# A minibinder against a cupin barrel

The surface covered by the binder combined β-strands, rich in aromatic and aliphatic side chains, with loops offering charged groups and exposed backbone. It belonged to a Cupin 2 conserved barrel domain-containing protein from Novosphingobium. All structures and effects described here were computed, not measured.

Target sequence: MPKVRITTPEEKPWQVSGERVETDLSRQIQPDGGPWSAYKIREPGSETELQLVELRFHPGEVTELHCHDEDELIYILEGSMLINNRELKAGTTVYLGGGVFYGFTAGPEGLHFLNFRGHIDNSFHLPGRRKIVDTSVSH

Starting sequence of the 82-residue binder: DDDDLDDLSDDDRALARRIVKAVTENDEDELAEAISGYDLGPSYSDRQYRKIAKTILRVFKEYGITDFIAQDVADLMIRMLI

Folding the sequences together gives this model.
Amino acid sequence: MPKVRITTPEEKPWQVSGERVETDLSRQIQPDGGPWSAYKIREPGSETELQLVELRFHPGEVTELHCHDEDELIYILEGSMLINNRELKAGTTVYLGGGVFYGFTAGPEGLHFLNFRGHIDNSFHLPGRRKIVDTSVSH
Amino acid sequence: DDDDLDDLSDDDRALARRIVKAVTENDEDELAEAISGYDLGPSYSDRQYRKIAKTILRVFKEYGITDFIAQDVADLMIRMLI
């Protein structure tokens, strides 16, 4: 495994979201609109290597309240992230501990940020909606 | 009929059908193989795709998702990155 890896943004493709279709899933996790606009895997990570993903959102796009098993570190490159009635501008870092639920809205000029993880984490959890026959919600 | 009006390539339609079938049948191994077609990069091993597939099936089961398309699976995969 090389000790130095240099990768330009142009060497990695953007992957863009498709048009929204109304489904059971989209109604439950994206009730107000479409998904994120695009992502780019800058460093894919591994079980032991850092992962870096670059994401862009259109103004007003909502990311649902969710959590992962592992920690995340977000660095805002451009635009702003609206979270807990605060507008977080470029240069802000957001550290999210594993298991902490969070969500956000892209600000009026959109949102462009980096998402760092210590390794690949394929977990995803939504609050309080674990059973279809039991509509109880976790508080 | 979306065959006549669909802009998706034959390969993309085949992948979409494979993903929907695997999720509908709750087939973790088949789902893992199908979603590897999205190619998240060389570091995403067969083991990583199996973990992704397990997460997808768990979410679909917990929330009773029955009306869905392949794009919903892809969107959920991306949300694991957010």

Each design was compared with the parent sequence, meaning the best one up to that point. Residues belong to the binder unless assigned to the target.

## 1. Y63W+I82Y

Y63W+I82Y was predicted to be strongly affinity-reducing. Y63, in helix 4, had rested against target Q28, L126 and R129, and the terminal I82 against target W36, L55 and F104. The variant could not be placed reliably. Both mutations added bulk, which either site may have been unable to accommodate.

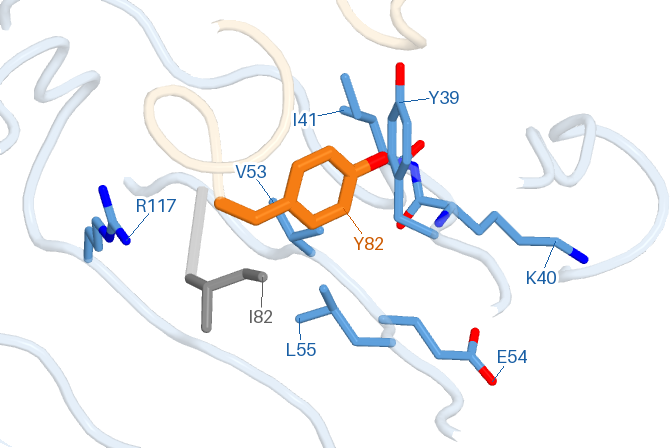
Overlay of I82Y near target Y39, V53 and L55, with the old side chain gray, the new one orange and target residues blue. The close-ups each come from a single predicted structure, whose polar contacts are dashed; some don't hold up in repeat predictions, and the text doesn't count them.

## 2. D39L+S43I

The D39L+S43I variant was expected to bind far worse. In the parent sequence, loop residue D39 grazed target Q15, while S43 lay against target P44. With both made hydrophobic, no dependable binding mode emerged, a loss that such light contacts did not explain.

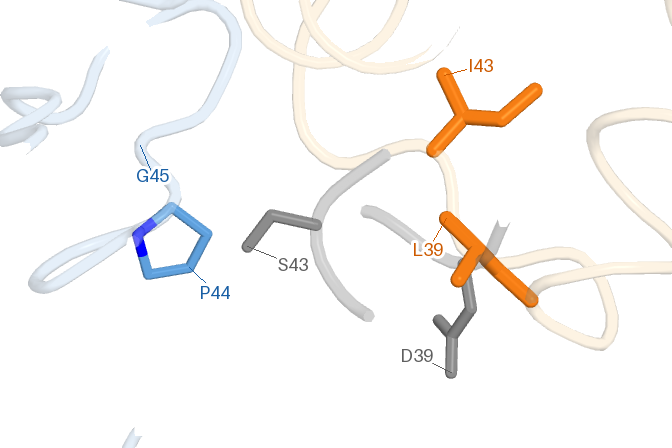
Overlay of S43I and D39L, with target P44 and G45.

## 3. E62F+L81I

When E62F+L81I was introduced, the modelled complex was much weaker and its geometry uncertain. E62, in helix 4, had only brushed target R129. L81, in helix 5, had fitted against target Y39 and V53, its backbone hydrogen-bonded to target N115 and R117. Isoleucine branches closer to the backbone and may have disturbed this arrangement, although E62F could have contributed.

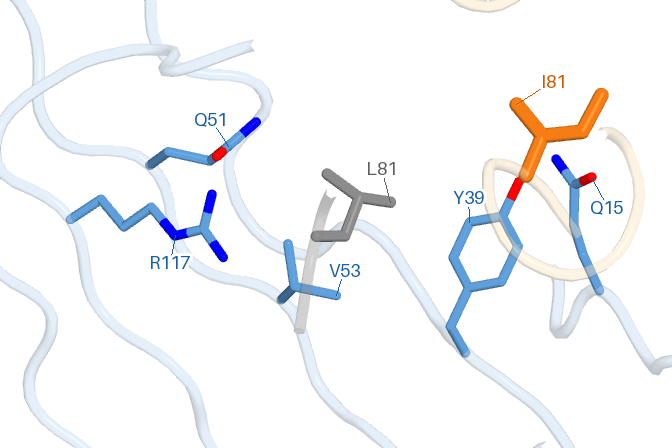
Overlay of L81I among target Y39, V53 and R117.

## 4. D72H+I78L

According to the model, D72H+I78L likely diminished binding greatly. In helix 5, D72 had hydrogen-bonded to target T23 and touched target L25, while I78 met target W36 and Y39. No trustworthy structure remained to distinguish the loss of a carboxylate from the change in hydrophobic shape.

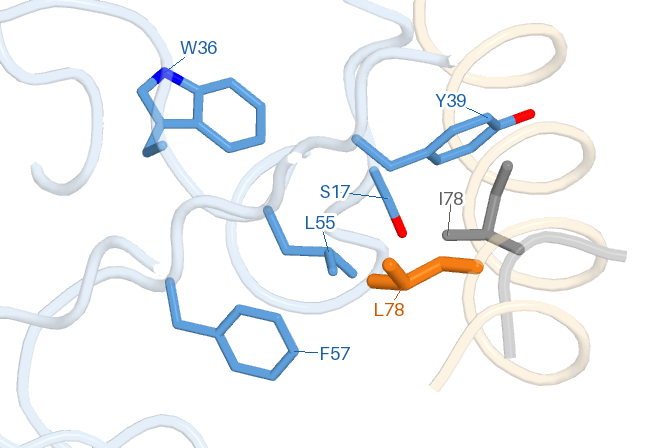
I78L beside target W36, Y39 and L55.

## 5. R47N+L81W

The prediction classed R47N+L81W as sharply affinity-reducing, with no settled placement. R47, in helix 4, had formed a salt bridge with target E47, which neutral asparagine could not reproduce. Tryptophan may also have been too large for the space L81 occupied beside target Y39 and V53.

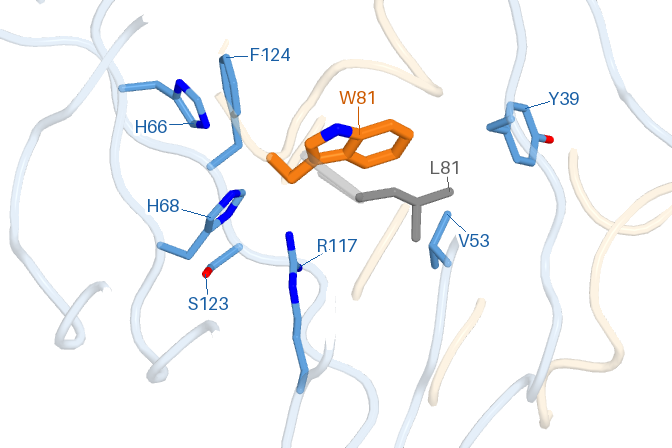
Overlay of L81W among target Y39, V53, R117 and F124.

## 6. Q48K+R79F

The Q48K+R79F variant was computed to bind far worse and had no clear orientation. Q48, in helix 4, had touched target I120 and hydrogen-bonded to target N122. R79, in helix 5, had paired with target E64 while lying against target I29, Q30 and F124. Phenylalanine offered packing surface but no charge, possibly leaving that glutamate uncompensated.

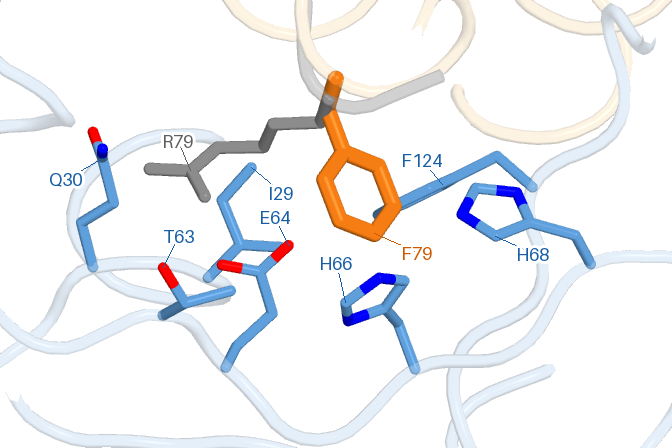
Overlay of R79F near target I29, Q30, E64 and F124.

## 7. S43E+Y63Q

With S43E+Y63Q, the predicted complex was much tighter. E43 gave up the contact with target P44, and Q63 kept target L126 but released target Q28 and R129. Elsewhere, P42 gained packing against target I41, while Y44 lost its hydrogen bond to target Q51, and D67 and I78 stopped packing against target D24 and W36, respectively. Since contacts were mostly lost, they did not readily explain the gain; the binder may have seated better overall. This design became the parent sequence.

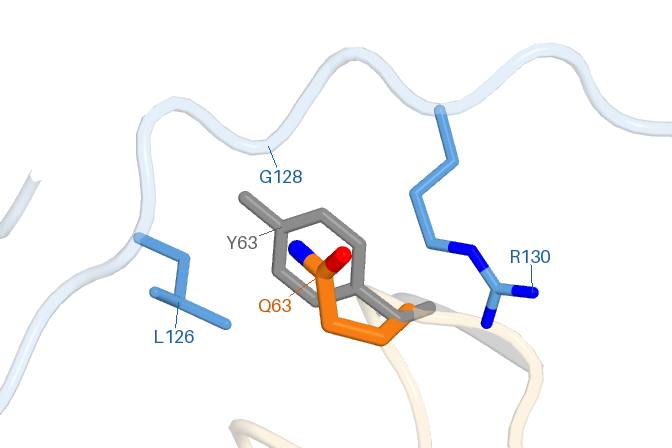
Overlay of Y63Q near target L126, G128 and R130.

## 8. Y44L+T55W

The model suggested that Y44L+T55W severely diminished binding, leaving the complex ill-defined. Loop residue Y44 had leaned on target I120. T55, in helix 4, had hydrogen-bonded to the backbone of target N122 and touched target F124. An indole probably fitted poorly where a small hydroxyl approached the main chain, though the tyrosine ring was lost too.

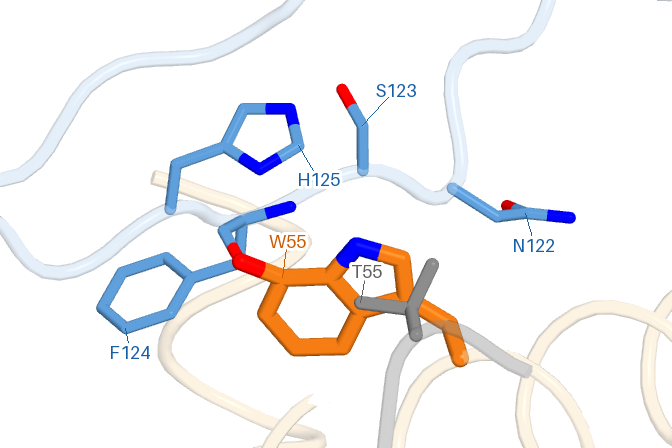
T55W beside target N122, S123, F124 and H125.

## 9. R47I+R58E

The computed effect of R47I+R58E was affinity-reducing. The salt bridge to target E47 dwindled to a glancing contact. In the same helix, E58 lost the hydrogen bonds from arginine to target H125 and the backbone of target F124. E43 gained target P44 as P42 left target I41. Either arginine, or both, probably helped hold helix 4 in place.

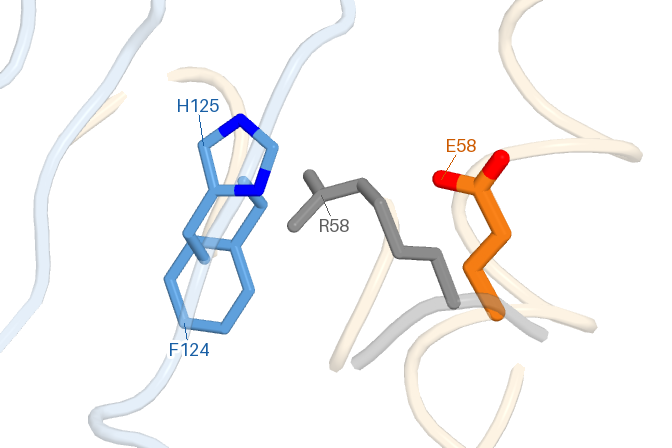
R58E near target F124 and H125.

## 10. R58N+Q63K

The R58N+Q63K variant was predicted to bind worse. K63 retained target L126 and added hydrogen bonds with target Q28 and P127, but N58 made no lasting contact. Together with design 9, this suggested that position 58 needed a long donor to reach target F124 and H125.

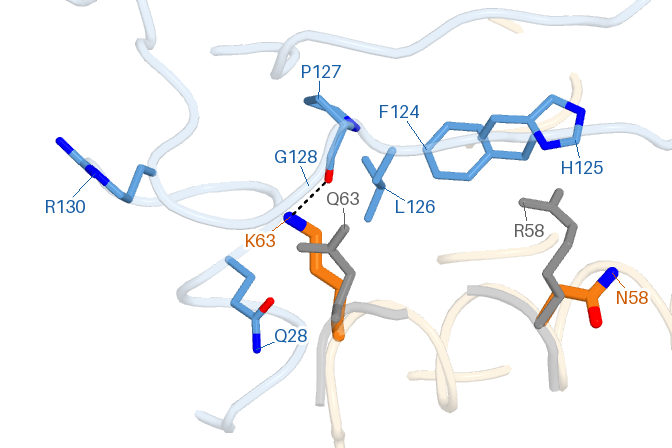
Q63K and R58N, with target Q28, F124, H125, L126 and P127.

## 11. Y44I+Q71V

Once Y44I+Q71V was introduced, the computed complex was far weaker. I44 lost the contact with target I120, whereas position 71, in helix 5, merely exchanged a faint touch on target S17 for one on target E19. M80 stopped packing against target N122, and new contacts from I78, R79 and L81 did not compensate. As in design 8, removal of the tyrosine was a plausible cause.

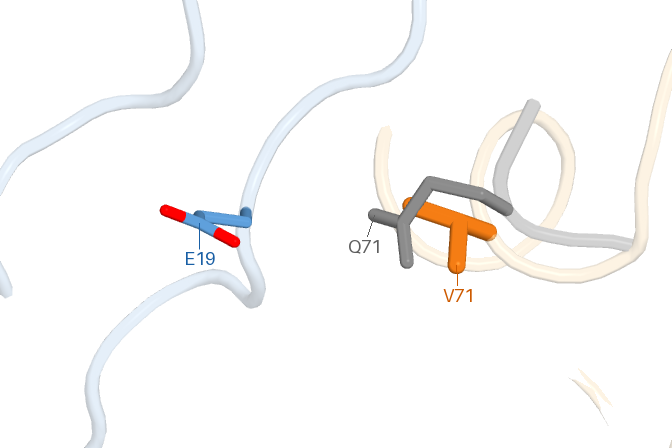
Overlay of Q71V near target E19.

## 12. D39Q+P42L

By the model's account, D39Q+P42L likely enhanced binding. Q39 lost a backbone hydrogen bond to target Q15, while L42, in the same loop, kept the contact with target I41. Y44 regained its hydrogen bond to target Q51, and L81 also reached target I41. Replacing a rigid proline may have let the loop settle. Both mutations were carried forward.

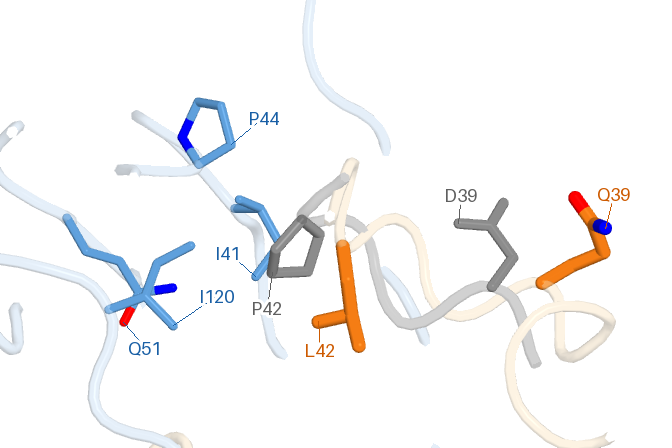
P42L and D39Q, with target I41, P44, Q51 and I120.

## 13. D75V+L76M

D75V+L76M was modelled as heavily affinity-reducing, without a credible bound structure. D75 had lain against target W36, and L76 against target F124. Valine, a poor helix former, may have unsettled helix 5, or flexible methionine may have fitted less snugly.

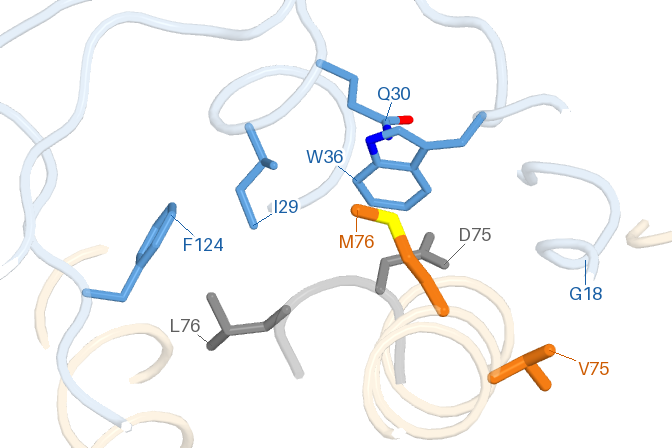
Overlay of L76M and D75V near target I29, W36 and F124.

## 14. D72L+L81M

The D72L+L81M variant was expected to bind much worse, and its position was unresolved. Leucine could not supply the side-chain hydrogen bond from D72 to target T23. Methionine, although hydrophobic, may have failed to match the fit of L81 against target Y39, I41 and V53.

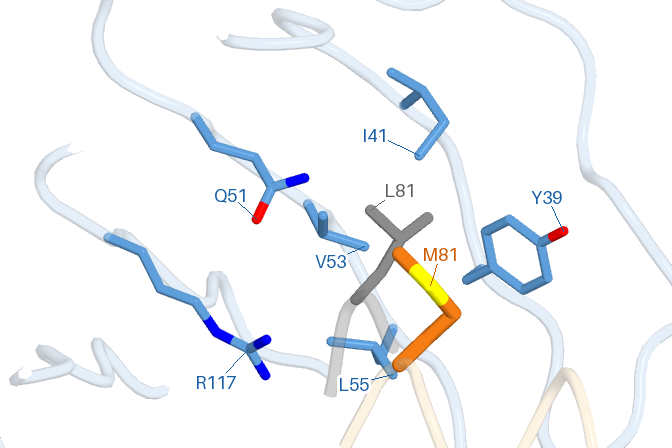
L81M among target Y39, I41 and V53.

## 15. I52T+I82V

When I52T+I82V was introduced, the modelled complex was tighter. In helix 4, T52 replaced nonpolar packing against target N122 with a hydrogen bond, plausibly a better match for an amide. V82 released target L55 and F57 but kept target F104, and its backbone bonded to target Y102 as well as N115. Q48 and K51 also engaged target N122, and M80 met target F124, although Y44 lost target Q51 and L81 lost target I41. This became the parent sequence.

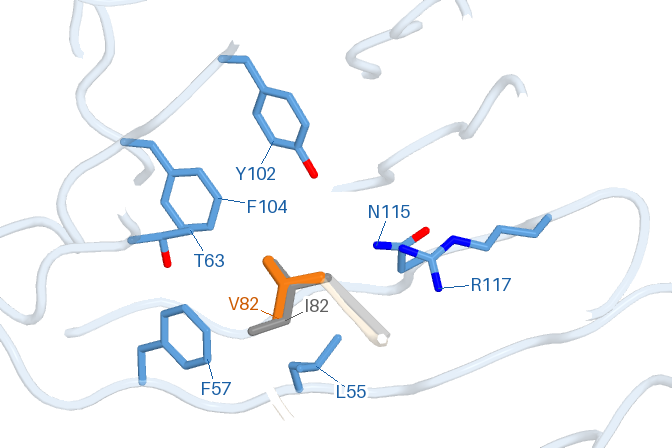
I82V among target L55, Y102, F104 and N115.

## 16. I78V+V82I

In the model, I78V+V82I likely had little effect on binding, and the parent sequence was retained. V78 still touched target Y39, and I82 recovered target L55. Both sites appeared to accept either β-branched residue, unless opposing effects cancelled.

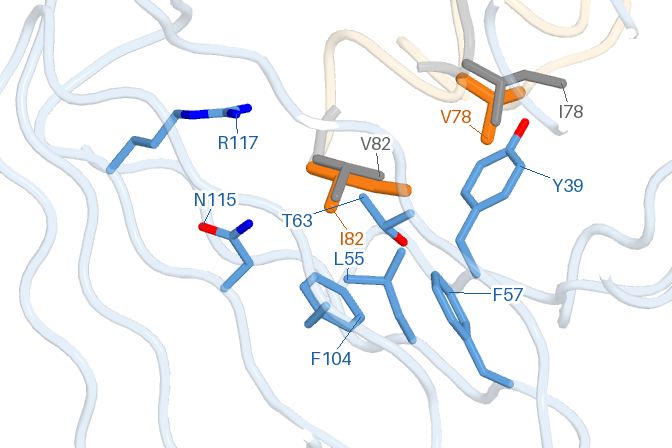
V82I and I78V, with target Y39, L55 and F104.

## 17. L5N+L81K

The prediction for L5N+L81K was strongly affinity-reducing, with no reliable placement. L5, in helix 1, had made no persistent target contact, though it might have supported the fold. Lysine at position 81 would have brought a charge against target Y39 and V53, probably at a high desolvation cost.

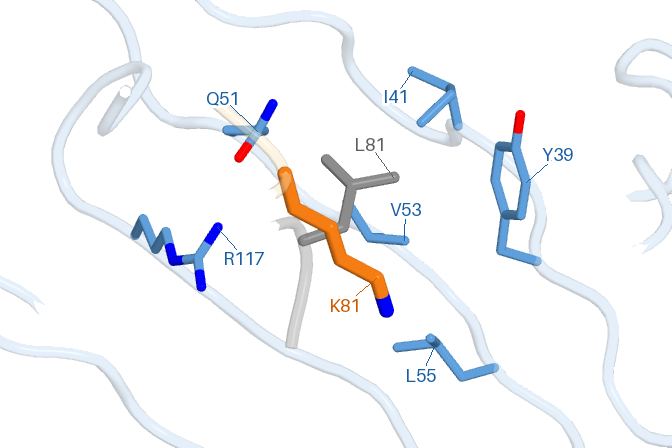
Overlay of L81K among target Y39, V53 and R117.

## What the target favored

The best sequence was design 15, carrying D39Q+P42L+S43E+I52T+Y63Q+I82V. Its interface was modelled with confidence, and it was predicted to bind far better than the starting sequence.

Final sequence: DDDDLDDLSDDDRALARRIVKAVTENDEDELAEAISGYQLGLEYSDRQYRKTAKTILRVFKEQGITDFIAQDVADLMIRMLV

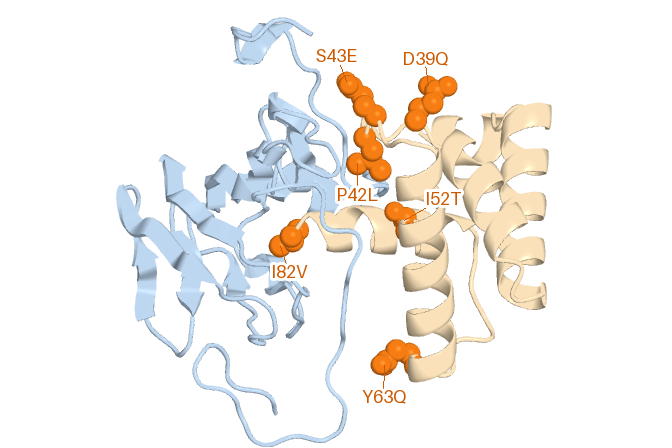
The whole final complex, with the target pale blue, the binder pale orange and side chains that differ from the start as orange spheres.

Because mutations came in pairs, preferences at single positions remained inferences. Along helix 4, the predictions favored polar partners for the target's loops: R47 opposite target E47, Q48 and the small hydroxyls of T52 and T55 around target N122, and the long R58 reaching target F124 and H125. Glutamine served at position 63, and the preceding loop did best with L42 against target I41 and aromatic Y44 against target I120.

At the C-terminal end, they favored R79 paired with target E64, amid modest aliphatic side chains: leucine at 76 and 81, and valine or isoleucine at 78 and 82. Every design that replaced L81, Y44 or D72 was predicted to bind far worse. The predictions also argued against removing the interface arginines or placing bulky aromatics at positions 55, 79, 81 and 82.